# Fitting a nanobody to a yam SKP1-like protein

The surface covered by this nanobody was a largely helical face of the SKP1-like protein from *Dioscorea cayennensis* subsp. *rotundata*, where hydrophobic side chains lay among charged ones beside a loop. All structures here are models, and every verdict on binding comes from computation rather than experiment.

Target: MEQARKVMIKIRSSDGMEYQVEEQTMVQQSAFVQELLKSPNARENGITIPNVNTNILAKVLNYCEKHAETADKVELESWDAKFIDVENHILYDLIMAAETFLISSLLDLCSRKFAELIKGLTADEIRNNFHIQNDFTPEEMESVRKENMWEF

Starting nanobody: QVQLVESGGGLVQAGGSLRLSCAASGSTSGIFAYGWYRQAPGKQRELVAVIVFRRVTEYADSVEGRSTISSDNAKNTVYLQLSSLKPEDTAVYYCNALALSFGGDPEVYAYWGQGTQVTVSS

A model of the two together, with the target as the first chain:
Amino acid sequence: MEQARKVMIKIRSSDGMEYQVEEQTMVQQSAFVQELLKSPNARENGITIPNVNTNILAKVLNYCEKHAETADKVELESWDAKFIDVENHILYDLIMAAETFLISSLLDLCSRKFAELIKGLTADEIRNNFHIQNDFTPEEMESVRKENMWEF
Amino acid sequence: QVQLVESGGGLVQAGGSLRLSCAASGSTSGIFAYGWYRQAPGKQRELVAVIVFRRVTEYADSVEGRSTISSDNAKNTVYLQLSSLKPEDTAVYYCNALALSFGGDPEVYAYWGQGTQVTVSS
Repeated sequence: MEQARKVMIKIRSSDGMEYQVEEQTMVQQSAFVQELLKSPNARENGITIPNVNTNILAKVLNYCEKHAETADKVELESWDAKFIDVENHILYDLIMAAETFLISSLLDLCSRKFAELIKGLTADEIRNNFHIQNDFTPEEMESVRKENMWEF
Repeated sequence: QVQLVESGGGLVQAGGSLRLSCAASGSTSGIFAYGWYRQAPGKQRELVAVIVFRRVTEYADSVEGRSTISSDNAKNTVYLQLSSLKPEDTAVYYCNALALSFGGDPEVYAYWGQGTQVTVSS
């Protein structure tokens, strides 16, 4: 272990917090980081992750480190279950971060948690728990049309 | 705005199979999950299957082992394959899509299709 040198890289949250993390850990887990590290600038100056705040970045980095250091699948399954036992708004942020980082295993974990939440809800209940739009009034339909017109 | 259009329903004999399709159009970039729900006469709309990020699937117990949900991202289309159909599978089947908004606090928007009738004769 002492004979192997750790290469560290800098990763910054969108709100400016900087972390030093082992390159191998991040390249193993994140296809986004793997791709960016083909650039000398990213290796030299670090990587700023768009739209991932410090709280969420810390969770993502903890996930990546735990998954890189742990081989026992039973231990990892137990850890993952505790890791994803979070409030809904954190779950949404983790989904967005997992997609940004292209971390397949984290996206799968978040997706399974989200699928469980959906399976436990009726169609009527989904609207209240996730700010889901259903049965619009005429005024609400007009507002939704205006909001979505900009996606052209 | 996302529009969902279901197709593939119809009349089928018990033991038969159907493949339902749901085509999504409009501003589909934020969609992260698709679902199939069904509503039999006099009953509440219930989940049949859901696919999240084109990878993770979940099924209602009543159709486990007899159904497969899948997606074709290039066509913005999701499918539900039903086999070994029973008269109790008779219902209007609805496609559902869940999308995340981009910007501000994340919000989830639900979109529903108008449904396609599946009728299973004994």

Numbering is sequential along each chain and follows no antibody scheme. At the start, binder F32, V50, F53 and L98 rested against a hydrophobic patch formed by target I95, F114 and I118. Binder R55 and E58 made salt bridges with target D108 and K119, respectively. Each candidate was built from the best design so far and compared with it.

## 1. S27K + L98N

With S27K + L98N installed, the nanobody was predicted to be an inferior binder. Binder S27, in CDR1, had made no steady contact, whereas L98, in CDR3, had leaned on target I118. The candidate could not be placed confidently, so its contacts were unknown. Polar asparagine probably suited that hydrophobic site poorly, although the substitutions were not tested separately. Neither was kept.

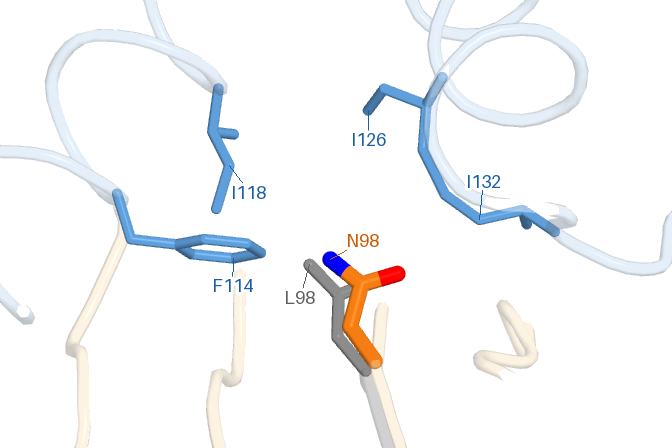
L98N near target F114, I118, I126 and I132, with the candidate laid onto the earlier pose (old side chain gray, new one orange, target residues blue). In every panel, a dashed line is a polar contact in that particular model; the text goes by what most predictions agree on, which may be fewer bonds.

## 2. E107K

E107K in CDR3 was expected to raise affinity greatly. The glutamate had lain against target H131, while the lysine found no steady partner. The pose shifted: binder framework residues Q44 and L47 gained contacts with target T122 and I118, and binder R45 formed a backbone hydrogen bond with target A123. Some contacts with target A115 and K119 were lost.

Reversing the charge may have relieved repulsion from acidic target residues such as E140, letting the nanobody settle differently. E107K was carried forward.

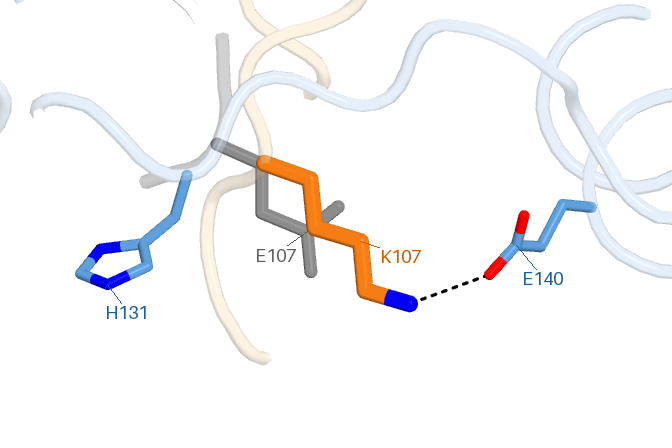
E107K with target H131 and E140.

## 3. S101G + A110L

Given S101G + A110L in CDR3, the nanobody was predicted to bind far worse. Binder S101 had lacked a steady contact, but A110 had shared a backbone hydrogen bond with target Q133. No reliable pose emerged. A bulkier leucine may have crowded that backbone pairing, or glycine may have loosened the loop. Both were discarded.

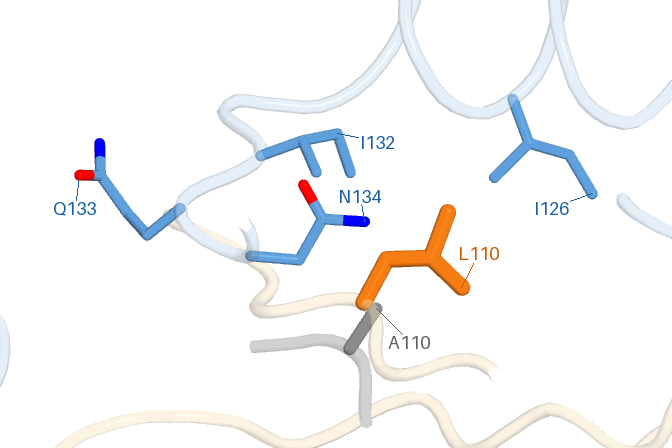
A110L with target I126, I132, Q133 and N134.

## 4. Y109T

The prediction classed Y109T as strongly affinity-reducing. This CDR3 tyrosine had rested on target Q133, and with threonine the binder's placement became uncertain. A short, branched side chain presumably could not replace the ring's broad surface. Tyrosine stayed.

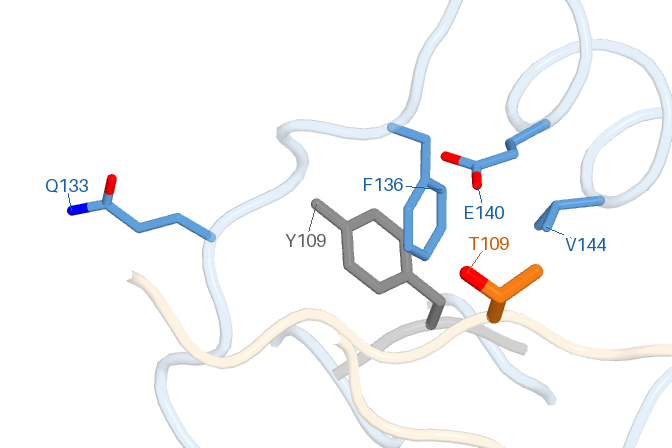
Y109T with target Q133, F136, E140 and V144.

## 5. S29H + Y109F

With S29H + Y109F, the modelled binder was far inferior. Binder S29, in CDR1, had no regular partner, while Y109 had met target Q133. The candidate gave no dependable pose. Since phenylalanine retains the ring, tyrosine's hydroxyl may have mattered, but the new histidine could also have been responsible. The pair was dropped.

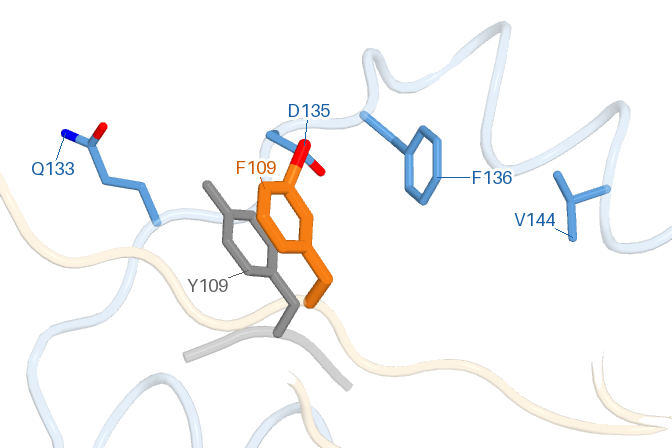
Y109F with target Q133, D135, F136 and V144.

## 6. P106V

P106V was expected to lower affinity sharply. The CDR3 proline had sat against target M96, and the valine version could not be positioned reliably. Both residues are nonpolar, but proline's ring restricts the backbone, so it may have held the loop in a useful shape. Proline was retained.

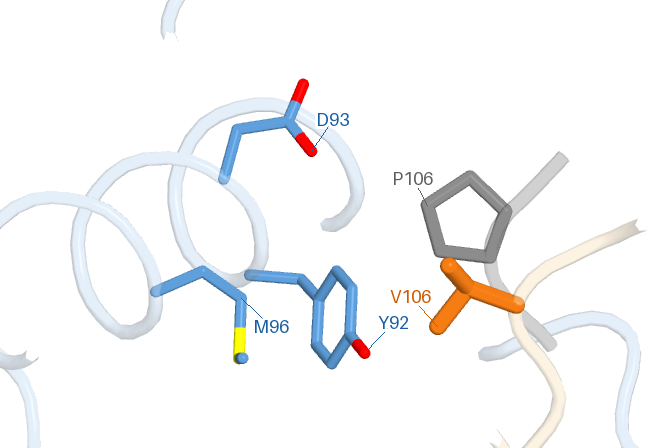
P106V with target Y92, D93 and M96.

## 7. S101Q + Y111L

Given S101Q + Y111L, the nanobody was predicted to bind much worse. Neither original CDR3 residue had touched the target consistently. In a shifted pose, binder Q101 still had no steady partner and L111 only grazed target F136. These contacts did not explain so large a loss. Neither substitution was kept.

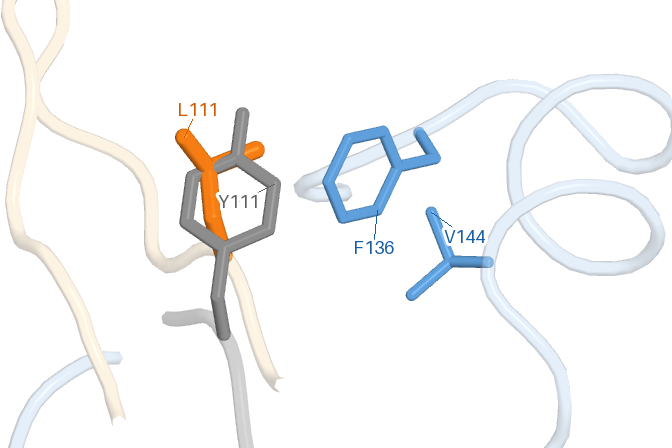
Y111L with target F136 and V144.

## 8. R54G

R54G was computed to be affinity-enhancing. Neither arginine nor glycine made a steady contact from this CDR2 position, but binder V50 gained one with target A115. Glycine permits backbone angles that other residues resist, which may have let the loop sit more comfortably. R54G joined E107K in the best design so far.

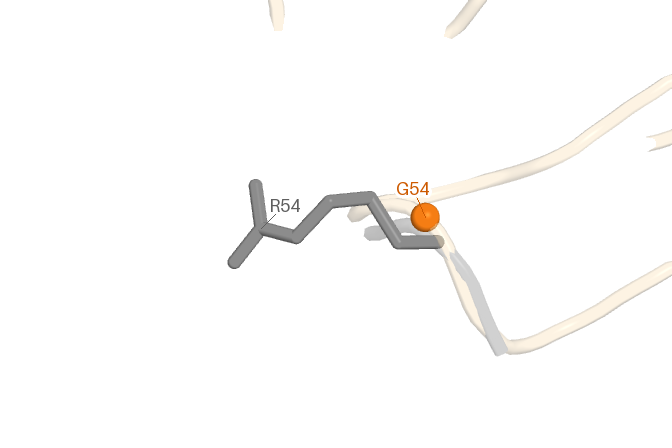
R54G, with no target residue close enough to be drawn.

## 9. E58T

With E58T installed, the nanobody was predicted to be a poorer binder. The CDR2 glutamate had touched target A115 and formed a salt bridge with target K119. Threonine kept the first contact and reached target I118, but could not make the bridge.

Elsewhere, binder Y59 gained a hydrogen bond to target K119 and binder F102 met target N51, while links to target L121 and A115 disappeared. The lost charge pair plausibly outweighed the gains. Glutamate stayed.

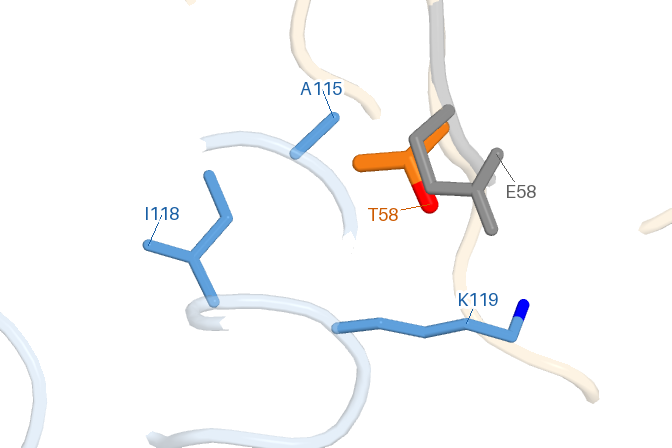
E58T with target A115, I118 and K119.

## 10. V52T

V52T in CDR2 was expected to lower affinity greatly. Valine had pressed against target S111, and no trustworthy pose was found with threonine. The two side chains have nearly the same shape, so the likely cost was placing a hydroxyl where a methyl group had been sheltered from water. Valine was kept.

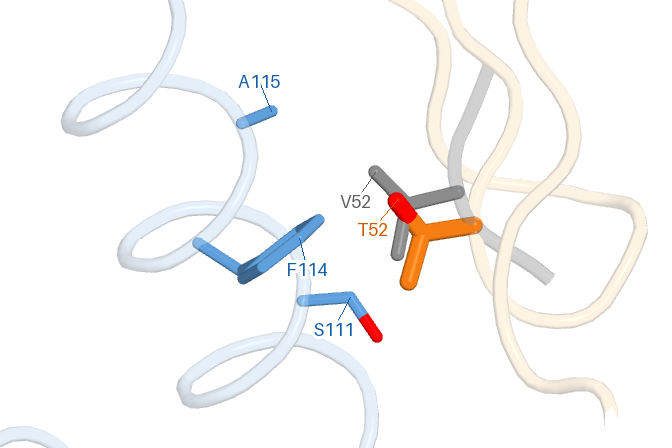
V52T with target S111, F114 and A115.

## 11. F53L + V56I

Given F53L + V56I in CDR2, the nanobody was predicted to bind far worse. Binder F53 had covered target I95 and L107, and binder V56 had lain along target S111 and R112. The candidate's pose was unresolved. Both substitutions preserved hydrophobicity, suggesting a problem of shape: the lost ring, the added methyl group, or both. The pair was discarded.

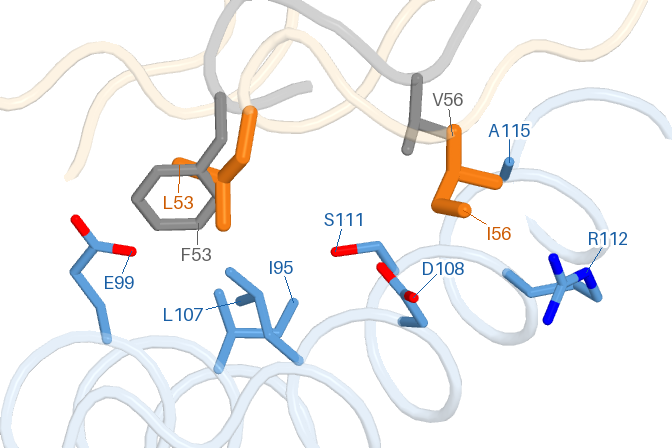
F53L + V56I with target I95, L107, S111, R112 and their neighbors.

## 12. Y109R

The prediction classed Y109R as strongly affinity-reducing. Tyrosine's contact with target Q133 gave way to an uncertain pose. Long, charged arginine thus fared poorly, as short threonine had, suggesting that this CDR3 site preferred tyrosine's particular shape and chemistry. The best design so far was unchanged.

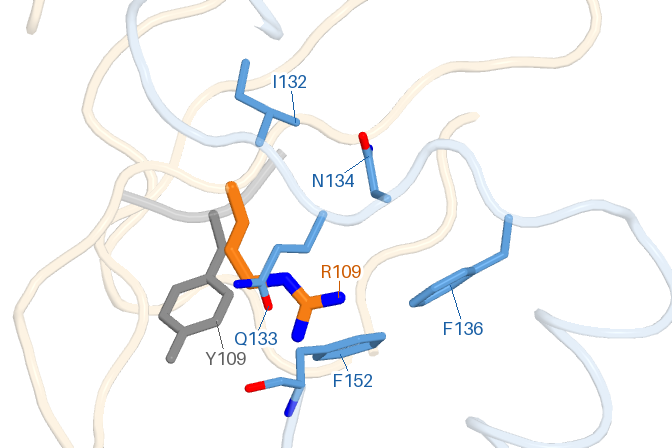
Y109R with target I132, Q133, N134, F136 and F152.

## 13. G30R + S101I

With G30R + S101I, the modelled binder was superior. In CDR1, glycine had made no steady contact, whereas arginine formed a salt bridge with target E99 and a hydrogen bond to target N148. In CDR3, serine had merely brushed target M96, while isoleucine settled against target V144. Binder F102 also reached target N51.

Each new side chain found a chemically suitable partner, so either or both could have supplied the gain. Both were carried forward.

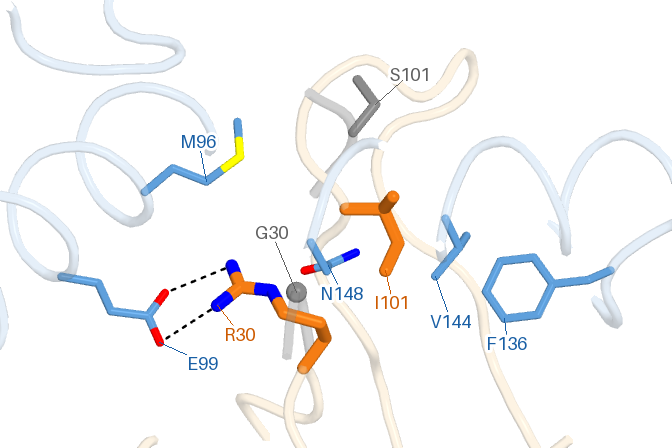
G30R + S101I with target M96, E99, F136, V144 and N148.

## 14. F53Y + G103Y

F53Y + G103Y was expected to raise affinity. In CDR2, Y53 preserved the ring's contacts with target I95 and L107 and added a hydrogen bond to target E99. In CDR3, glycine had scarcely reached target E147, whereas Y103 lay against target E140 and S143.

Binder Y109 gained a contact with target D135 as binder A110 lost a backbone hydrogen bond to it, and binder L100 left target Y92. The added hydroxyl and the added ring were both plausible contributors, and both substitutions were kept.

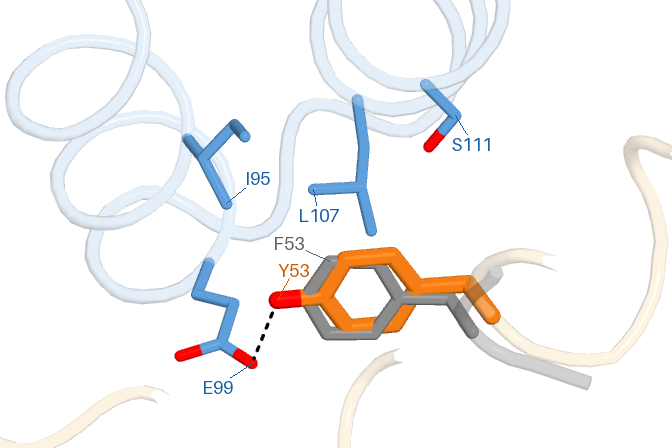
F53Y with target I95, E99, L107 and S111.

## 15. L98P + L100K

Given L98P + L100K in CDR3, the nanobody was predicted to bind much worse. Binder L98 had touched target F114 and I132, but proline reached only the former. Binder L100 had covered target I95 and M96, whereas lysine met target Y92.

The pose shifted, giving binder F32 new contacts but breaking the salt bridge to target E99 and framework links to target T122 and A123. Proline may have distorted the backbone, and lysine probably suited the hydrophobic patch poorly. Neither was kept.

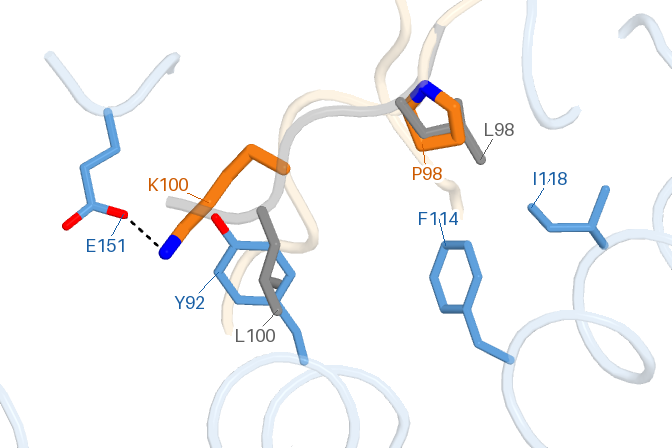
L98P + L100K with target Y92, F114, I118 and E151, the old binder laid onto the new pose.

## What the target wants from a binder

The best design overall was candidate 14, carrying G30R + F53Y + R54G + S101I + G103Y + E107K. It had a confidently modelled interface and was predicted to bind far better than the starting nanobody.

Final nanobody: QVQLVESGGGLVQAGGSLRLSCAASGSTSRIFAYGWYRQAPGKQRELVAVIVYGRVTEYADSVEGRSTISSDNAKNTVYLQLSSLKPEDTAVYYCNALALIFYGDPKVYAYWGQGTQVTVSS

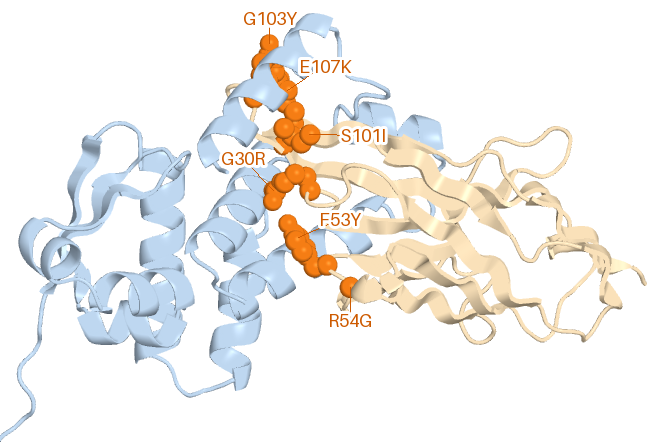
The final complex, with the target pale blue, the binder pale orange and the side chains that differ from the start as orange spheres.

The predictions favor a nonpolar center, with binder F32, V50, V52, L98 and L100 against the target's helices. Around it they favor complementary charges: binder R30 and R55 facing target E99 and D108, and binder E58 facing target K119. Backbone hydrogen bonds from binder R45 to target A123, and from binder V108 and A110 to target Q133, support this arrangement.

Within the binder, the clearest preferences are lysine over glutamate at 107, glycine at 54, and keeping V52, E58, P106 and Y109. R30 with I101, and Y53 with Y103, have support only as pairs. The predictions argue against adding polarity to the center, removing the salt bridge at 58, or replacing P106 or Y109. Less certainly, they also discourage losing the ring at 53 or adding bulk at 110.